# Reading the interface of a minibinder for a Rhodococcus STAS domain protein

Our starting design was a helical minibinder of 74 residues, resting its second and fifth helices against a STAS domain-containing protein from Rhodococcus.

Target sequence: MTVSDFTDVRSTAPARRHSIGIESYSPDLTVVRAVGELDMSARADLVNALDGALRGNAVVLLDLSAVDFMYSGAASVIVDAVERSDGRVEVFAPTRPARRVLDAVGASFIGEDPSAR

Starting binder: SMVEEVQEKVKKLSEEELEELVEMVKRLYGPKLEETVRKLGGYTPEEAEEEFKKYIPKDEVPVAFLDIYIFLNS

Folding the sequences together gives this model.
Amino acid sequence: MTVSDFTDVRSTAPARRHSIGIESYSPDLTVVRAVGELDMSARADLVNALDGALRGNAVVLLDLSAVDFMYSGAASVIVDAVERSDGRVEVFAPTRPARRVLDAVGASFIGEDPSAR
Amino acid sequence: SMVEEVQEKVKKLSEEELEELVEMVKRLYGPKLEETVRKLGGYTPEEAEEEFKKYIPKDEVPVAFLDIYIFLNS
């Protein structure tokens, strides 16, 4: 059982160029922070982070301020999370690359500066 | 179609714009699509989709064309 060699493929996988973390600041606020380039490899990590953050009842702030590239599949995951949560996910996307992709996949106010209302 | 619109716009790119498109696709979808993107305007729409399917999962192919479309309309 534990003698499987599947875990020995270490140097054949490319290094990921993104990180996604969850920080619970209080029972009422969880921050999901994404950094780097959100390519196809980020999809599952993003789904898992958002699902994990939404398990409780906290407002979820998705902080994309450190994202400098984002594929439209990640944007679709984000739009779906905002819709499924009835807006309990709030998105902070101050950079143009993130806002352009979010707007293109049908996000009406996702990616806007929340303070700019 | 979006594929056809993408193909028409790719044909009109300068060398610099084409290199920028190629680099974006390589960063988001991997380096194996480079030649496909360079030849994108020369395929039929069906050939273009089939070429992408050789290198990325089939359910990501429409997503890749959307990202190219967004880039070309930026």
């Amino acid at each position: 059982m534990t003698v499987s060699d599947f875990t020995d493929v270490r140097s054949t996988a490319p290094a990921r160029r993104h990180s996604i973390g969850i920080e619970s600041y209080s029972p009422d606020l969880t921050v999901v922070r994404a950094v780097g380039e959100l390519d196809m490899s980020a999809r599952a990590d993003l789904v898992n982070a958002l699902d994990g953050a939404l398990r409780g009842n906290a407002v979820v702030l998705l902080d994309l301020s450190a994202v400098d590239f984002m594929y439209s599949g990640a944007a679709s995951v984000i739009v779906d999370a905002v819709e499924r949560s009835d807006g309990r996910v709030e998105v902070f996307a101050p950079t143009r690359p993130a806002r352009r992709v979010l707007d293109a996949v049908g996000a009406s106010f996702i990616g806007e500066d929340p303070s700019a209302r | 179609s979006m594929v056809e619109e993408v193909q028409e716009k790719v044909k009109k790119l300068s060398e610099e714009e084409l290199e920028e498109l190629v680099e974006m696709v390589k960063r988001l979808y991997g380096p194996k699509l480079e030649e496909t993107v360079r030849k994108l305007g020369g395929y039929t729409p069906e050939e273009a989709e089939e070429e992408f399917k050789k290198y990325i999962p089939k359910d990501e192919v429409p997503v890749a064309f959307l990202d190219i479309y967004i880039f070309l309309n930026s």

All structures and binding outcomes here were computed by a model, and none was measured.

On the binder's second helix, Arg27 formed a salt bridge with target Glu37, while Leu28 and Tyr29 covered a largely hydrophobic patch that included target Met40, Phe69 and Tyr71. From the fifth helix, Glu60 hydrogen-bonded to target Tyr71, Asp67 did so to target Ser72, and Ile70 reached target Ala104. Each variant made two swaps in the binder, working from the running best.

## 1. Val25Ile and Tyr29Phe

Val25 had no steady contact with the target, while Tyr29 lay against target Met40 and Tyr71. Predicted binding improved, and this became the running best. Phe29 kept both partners. Target Met40 gained a backbone hydrogen bond with binder Leu28 and a contact with binder Pro57, and binder Glu60 formed a salt bridge with target Arg43. Shedding a hydroxyl may have suited this greasy patch, though Ile25 could have helped from within the binder.

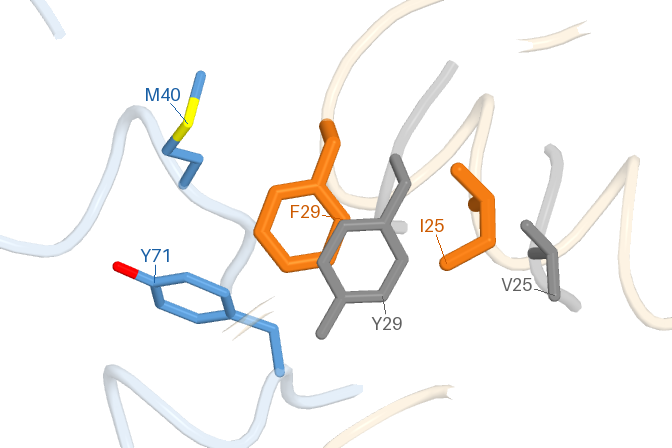
Tyr29Phe and Val25Ile with target Met40 and Tyr71, showing old side chains in gray, new ones in orange and target residues in blue. The close-ups each come from a single predicted structure, whose polar contacts are dashed; a bond that most other predictions lack is treated as absent in the text.

## 2. Leu28Tyr and Ile56Phe

Leu28 touched target Asp39, Phe69 and Tyr71, and Ile56, in a loop, touched target Met40. By the model, this variant was far less likely to bind. It could not be placed reliably on the target, perhaps because two aromatic rings demanded more room than the site offered.

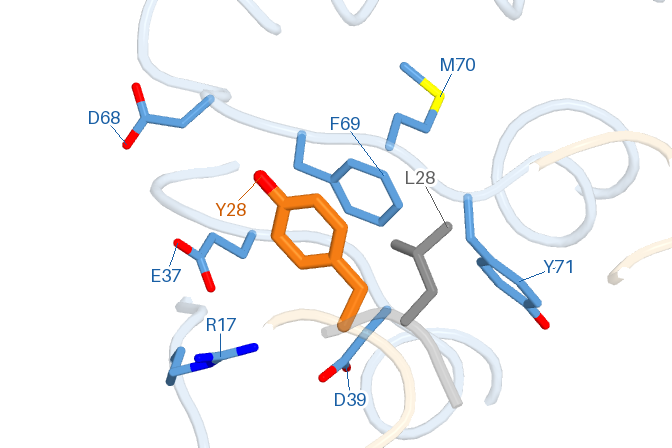
Leu28Tyr near target Asp39, Phe69 and Tyr71.

## 3. Pro57Val and Ile70Leu

Loop residue Pro57 rested on target Met40, and Ile70 on target Ala104. The pair of swaps was computed to be strongly unfavorable. Leu70 kept its contact and added a backbone hydrogen bond to target Arg100, but binder positions 56 and 57 both left target Met40, and binder Glu60 lost its salt bridge. Proline's rigidity may have been holding the loop in place.

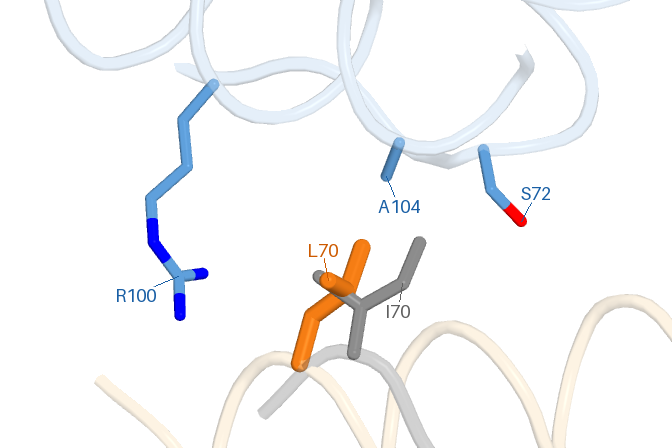
Ile70Leu with target Ser72, Arg100 and Ala104.

## 4. Arg27Phe and Leu28Lys

Arg27 paired with target Glu37 and, like Leu28, leaned on target Phe69. The result was expected to be a much weaker binder. The backbone hydrogen bonds survived, but the salt bridge vanished, Lys28 let go of target Asp39 and Phe69, and binder Met24 also left that ring. Removing a paired charge and putting a new one on a hydrophobic patch may both have cost something.

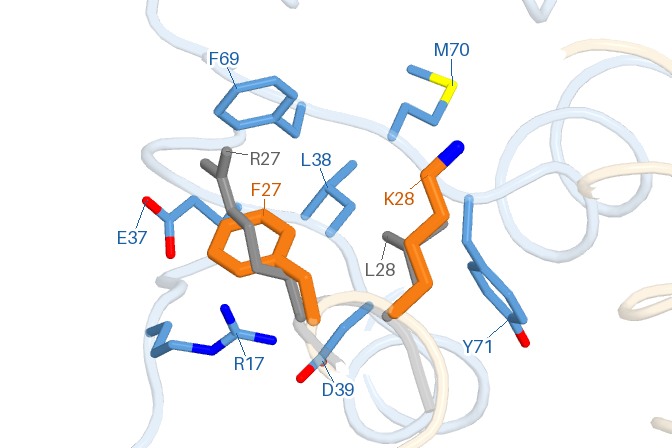
Arg27Phe and Leu28Lys beside target Glu37, Asp39, Phe69 and Tyr71.

## 5. Glu60His and Asp67Met

Glu60 engaged target Met40, Arg43 and Tyr71, while Asp67 hydrogen-bonded to both the backbone and the side chain of target Ser72. Predicted binding was sharply reduced, and no dependable complex emerged. Methionine cannot reproduce a carboxylate's hydrogen bonds, and histidine offers arginine no negative charge, so either loss could have been responsible.

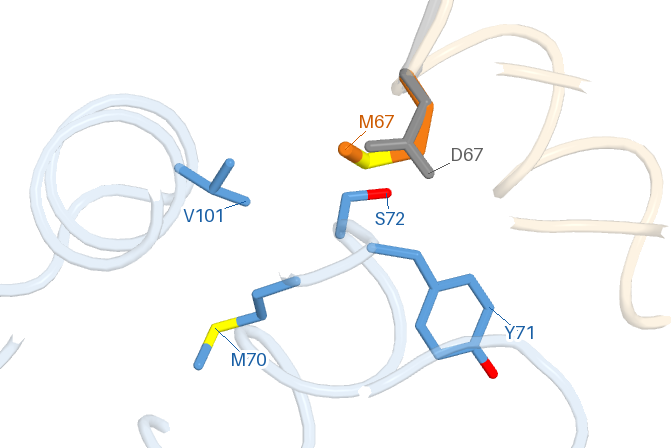
Asp67Met, overlaid on the earlier pose, with target Tyr71 and Ser72.

## 6. Lys32Ile and Asp67Ser

Lys32, on the third helix, had no lasting target contact, whereas Asp67 met target Tyr71 and Ser72. The model judged binding far less likely and left the binder's position uncertain. Serine is polar, but it may have been too short to replace aspartate's bonds. An effect of Ile32 on the fold could not be excluded.

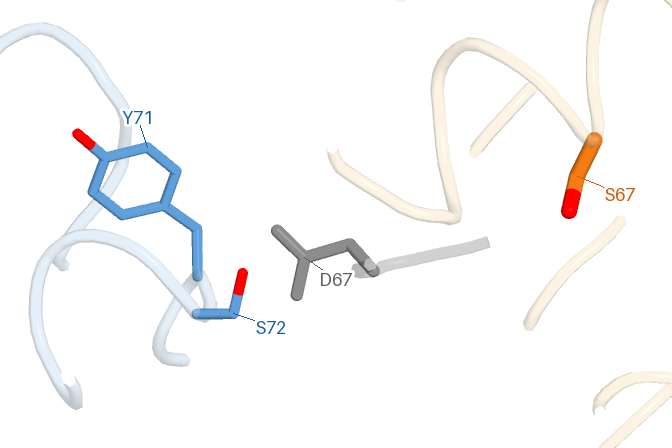
Asp67Ser, overlaid on the earlier pose, with target Tyr71 and Ser72.

## 7. Glu60Asp and Leu66Tyr

Glu60 made polar bonds to target Arg43 and Tyr71, and Leu66, further along the fifth helix, touched target Ser72. These swaps were computed to be highly unfavorable. Asp60 kept only target Met40. Tyr66 added a hydrogen bond to the backbone of target Ala104, but binder Val63 lost its own to target Ser72. With the charge at position 60 preserved, the likely lesson was reach, since aspartate is one carbon shorter.

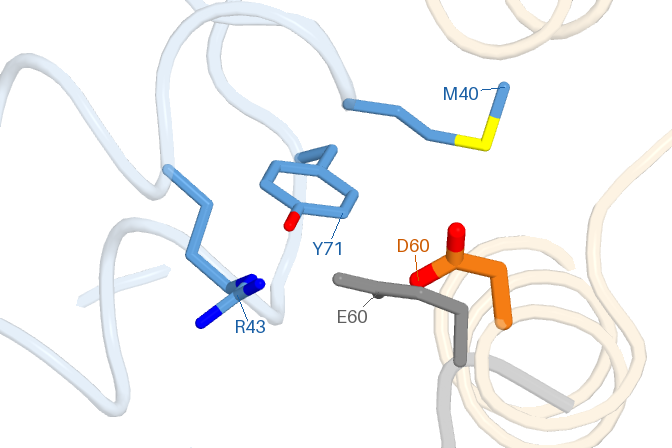
Glu60Asp among target Met40, Arg43 and Tyr71.

## 8. Pro57Arg and Leu66Asn

Pro57 sat against target Met40, and Leu66 against target Ser72. Predicted binding was essentially unchanged, so the running best stayed. Arg57 found no steady partner, while Asn66 hydrogen-bonded to target Ser72 and binder Val63 stopped packing there. The new bond may have offset the lost packing, or neither position mattered much. Evidently the proline was not indispensable.

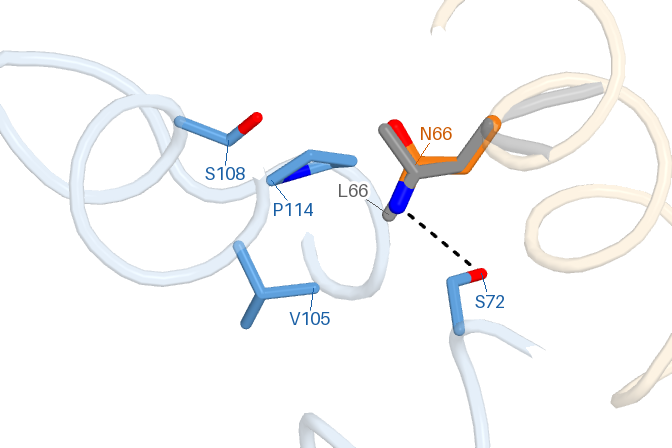
Leu66Asn near target Ser72 and Val105, with the old binder laid onto the new pose.

## 9. Arg27Ala and Leu28Val

Arg27 held target Glu37 and Phe69, and Leu28 bonded through its backbone to target Met40. The variant was expected to be a weaker binder. Ala27 retained only a backbone hydrogen bond to target Arg17. Val28 kept leucine's packing but lost the bond to target Met40, from which the binder's loop also withdrew. The smaller side chains probably anchored this region less well.

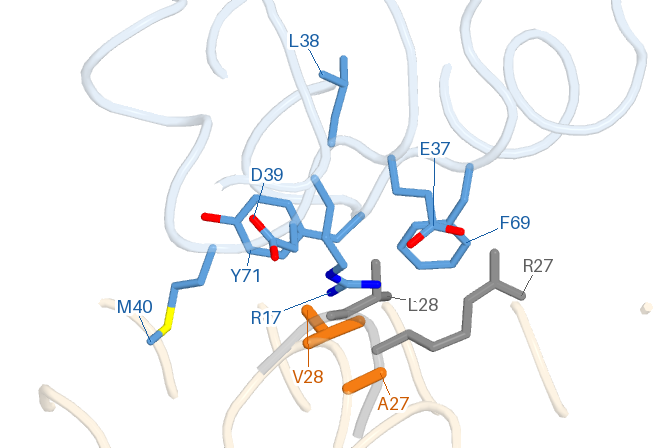
Arg27Ala and Leu28Val with target Arg17, Glu37, Met40 and Phe69.

## 10. Phe29Tyr and Asp67Arg

Phe29 covered target Met40 and Tyr71, and Asp67 gripped target Ser72. Binding became much less likely, by the model, with no trustworthy placement. Tyrosine at position 29 had been compatible with the starting interface, so suspicion fell mainly on Arg67, a long, positive hydrogen-bond donor replacing a short acceptor.

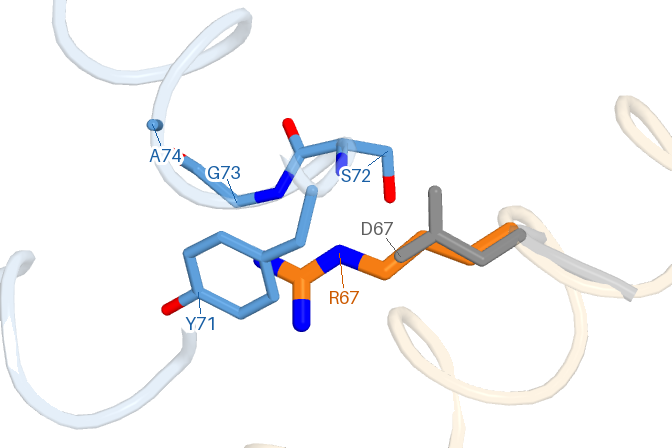
Asp67Arg, overlaid on the earlier pose, with target Tyr71, Ser72 and Gly73.

## 11. Leu28Ile and Ser74Asn

Leu28 lay across target Asp39, Phe69 and Tyr71, while Ser74, at the binder's C-terminus, only grazed target Arg100. This pair was computed to be favorable and was carried into the running best. Ile28 gave up target Asp39 but kept both rings and the backbone bond, and Asn74 settled against target Arg100. Binder Glu60 and Val63 added packing on target Arg43 and Gly73, respectively. Either swap might have made the fit snugger.

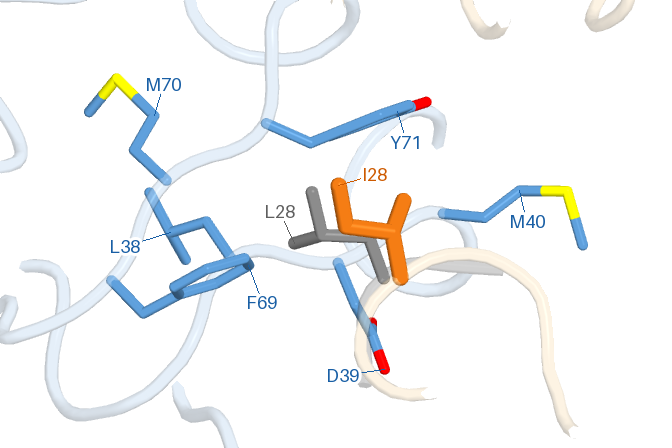
Leu28Ile against target Met40, Phe69 and Tyr71.

## 12. Arg27Glu and Phe29His

Arg27 supplied the positive partner for target Glu37, and Phe29 a nonpolar face for target Met40 and Tyr71. Predicted binding was greatly reduced, and the model settled on no clear arrangement. Glu27 would presumably repel the target's glutamate, while the more polar histidine may have covered the patch poorly.

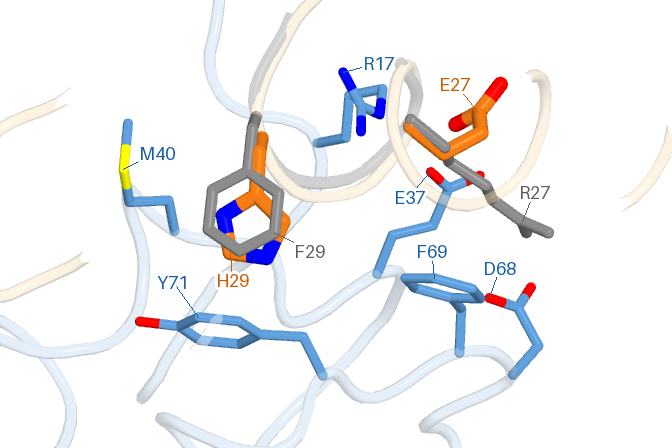
Arg27Glu and Phe29His, overlaid on the earlier pose, with target Glu37, Met40 and Tyr71.

## 13. Arg27Leu and Asp59Trp

Arg27 contacted target Arg17, Glu37 and Phe69, while Asp59, on the fifth helix, just brushed target Arg43. A far weaker binder was expected, and its placement was unreliable. Leucine could not form arginine's salt bridge, which may explain the result, although the bulky tryptophan could also have interfered.

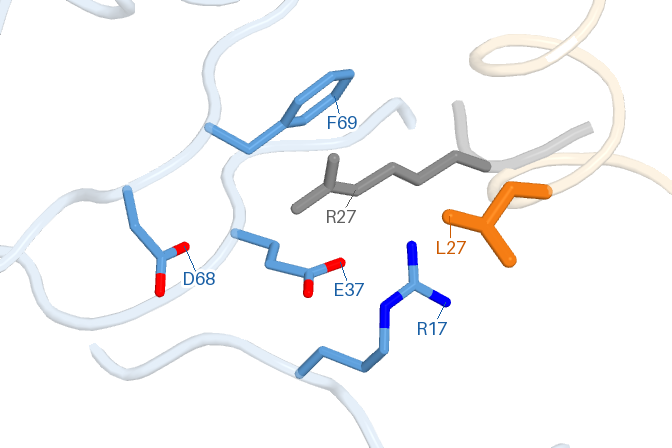
Arg27Leu, overlaid on the earlier pose, with target Arg17, Glu37 and Phe69.

## 14. Ile28Gly and Ile70Pro

Ile28 pressed on target Phe69 and Tyr71, and Ile70 on target Ala104. The computed effect was very unfavorable, leaving no credible complex to inspect. Both positions lay in helices, which glycine tends to loosen and proline to break, so the binder's own structure may have suffered along with its packing.

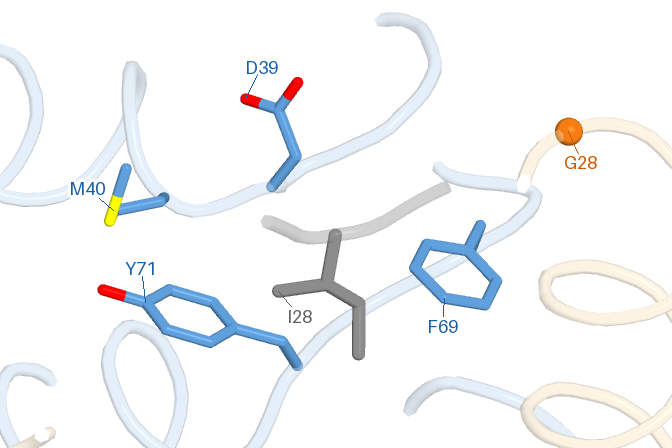
Ile28Gly, overlaid on the earlier pose, with target Met40, Phe69 and Tyr71.

## 15. Ile28Lys and Asn74Gly

Ile28 sat on target Phe69 and Tyr71, and Asn74 on target Arg100. By the model, this variant was much less likely to bind. Yet Lys28 kept isoleucine's contacts. Gly74 scarcely reached target Arg100, and binder Glu60 lost its packing on target Arg43. Those small changes did not explain so large a drop, though partly burying lysine's charge might.

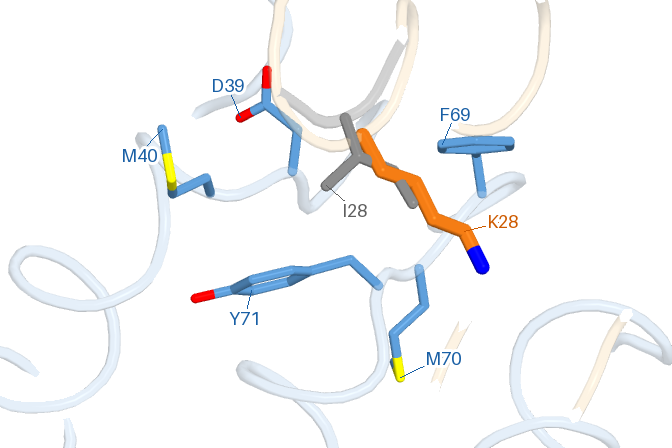
Ile28Lys with target Met40, Phe69 and Tyr71.

## 16. Thr36Val and Val63Phe

Thr36, on the third helix, made no consistent target contact, and Val63, on the fifth, touched target Tyr71, Ser72 and Gly73. The variant was expected to be a stronger binder and became the running best. Phe63 kept the backbone hydrogen bond to target Ser72 and spread across target Arg43, Tyr71, Gly73 and Ser76. Its ring plausibly covered surface beyond valine's reach, though Val36 may have contributed through the fold.

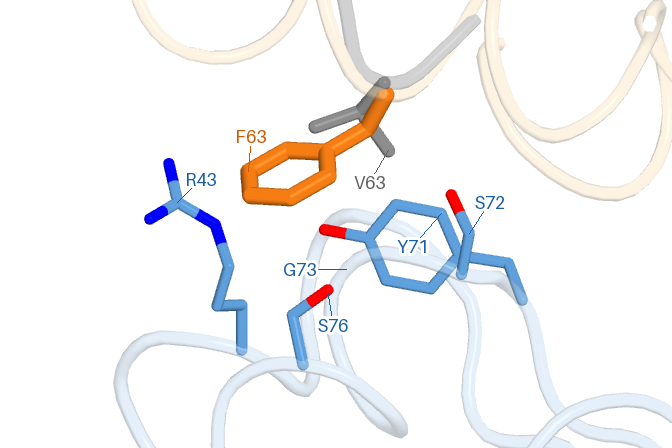
Val63Phe among target Arg43, Tyr71, Gly73 and Ser76.

## 17. Ile56Leu and Asp59Glu

Ile56 touched target Met40, and Asp59 by now formed a salt bridge with target Arg43. Predicted binding was reduced drastically. Both swaps preserved their residues' chemistry, and without a reliable complex there were no contacts to explain the loss. Exact shape or length may have mattered here.

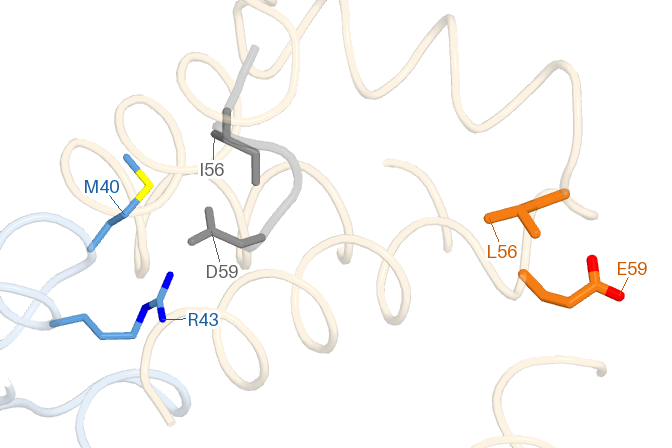
Ile56Leu and Asp59Glu, overlaid on the earlier pose, with target Met40 and Arg43.

## 18. Phe63Ala and Leu66Asn

Phe63 spanned target Arg43, Tyr71, Gly73 and Ser76, and Leu66 met target Ser72. The swaps were computed to be unfavorable. Ala63 packed only against target Tyr71, Asn66 still touched target Ser72, and binder Asp59 lost its salt bridge. Because Asn66 had been tolerated in variant 8, the missing ring was the likelier cause.

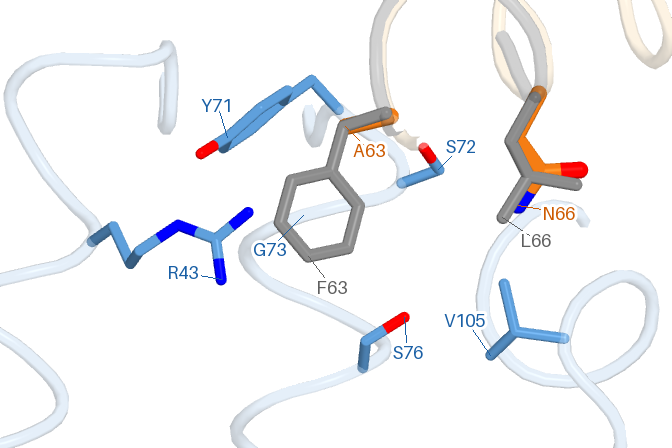
Phe63Ala and Leu66Asn with target Arg43, Tyr71, Ser72 and Ser76.

## 19. Phe29Leu and Pro57Tyr

Phe29 and Pro57 both touched target Met40, and Phe29 also met target Tyr71. The model rated binding far less likely and gave no convincing placement. Leucine may have been a poor substitute for a flat ring, or tyrosine may have crowded the loop.

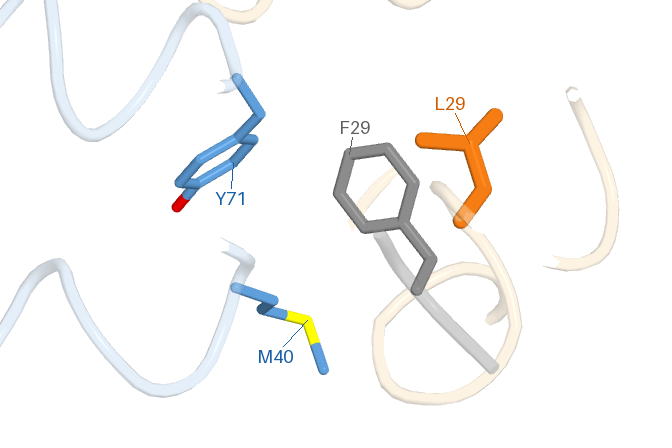
Phe29Leu, overlaid on the earlier pose, with target Met40 and Tyr71.

## What the predictions favored

The overall best was variant 16, carrying Val25Ile, Leu28Ile, Tyr29Phe, Thr36Val, Val63Phe and Ser74Asn. Its interface was confidently modelled, and its predicted binding was greatly improved over the start.

Final binder: SMVEEVQEKVKKLSEEELEELVEMIKRIFGPKLEEVVRKLGGYTPEEAEEEFKKYIPKDEVPFAFLDIYIFLNN

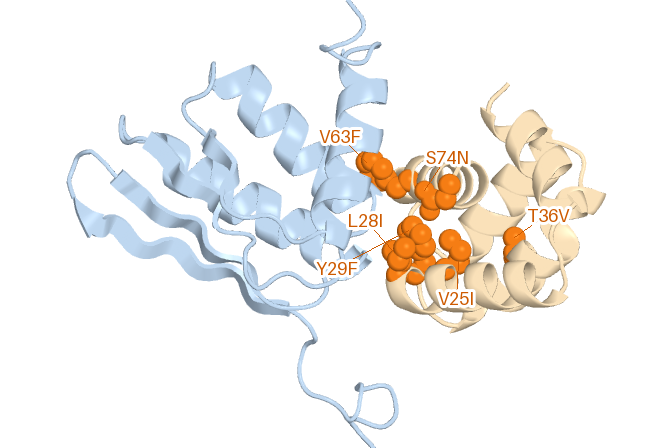
The final complex, with the target pale blue, the binder pale orange and side chains that differ from the start as orange spheres.

So what did this target want? Since swaps came in pairs, each preference remained an inference. The predictions favored hydrophobic cover for target Met40, Phe69 and Tyr71, supplied by isoleucine or leucine at binder position 28 and phenylalanine at 29 and 63, with support from binder Ile56. Around that cover, they favored precisely placed charges: binder Arg27 for target Glu37, binder Asp59 and Glu60 for target Arg43, and binder Asp67 for target Ser72.

The predictions argued against lysine, tyrosine or glycine at binder position 28, a shorter acid at 60, proline within a contact helix, and every replacement tried for binder Arg27 or Asp67.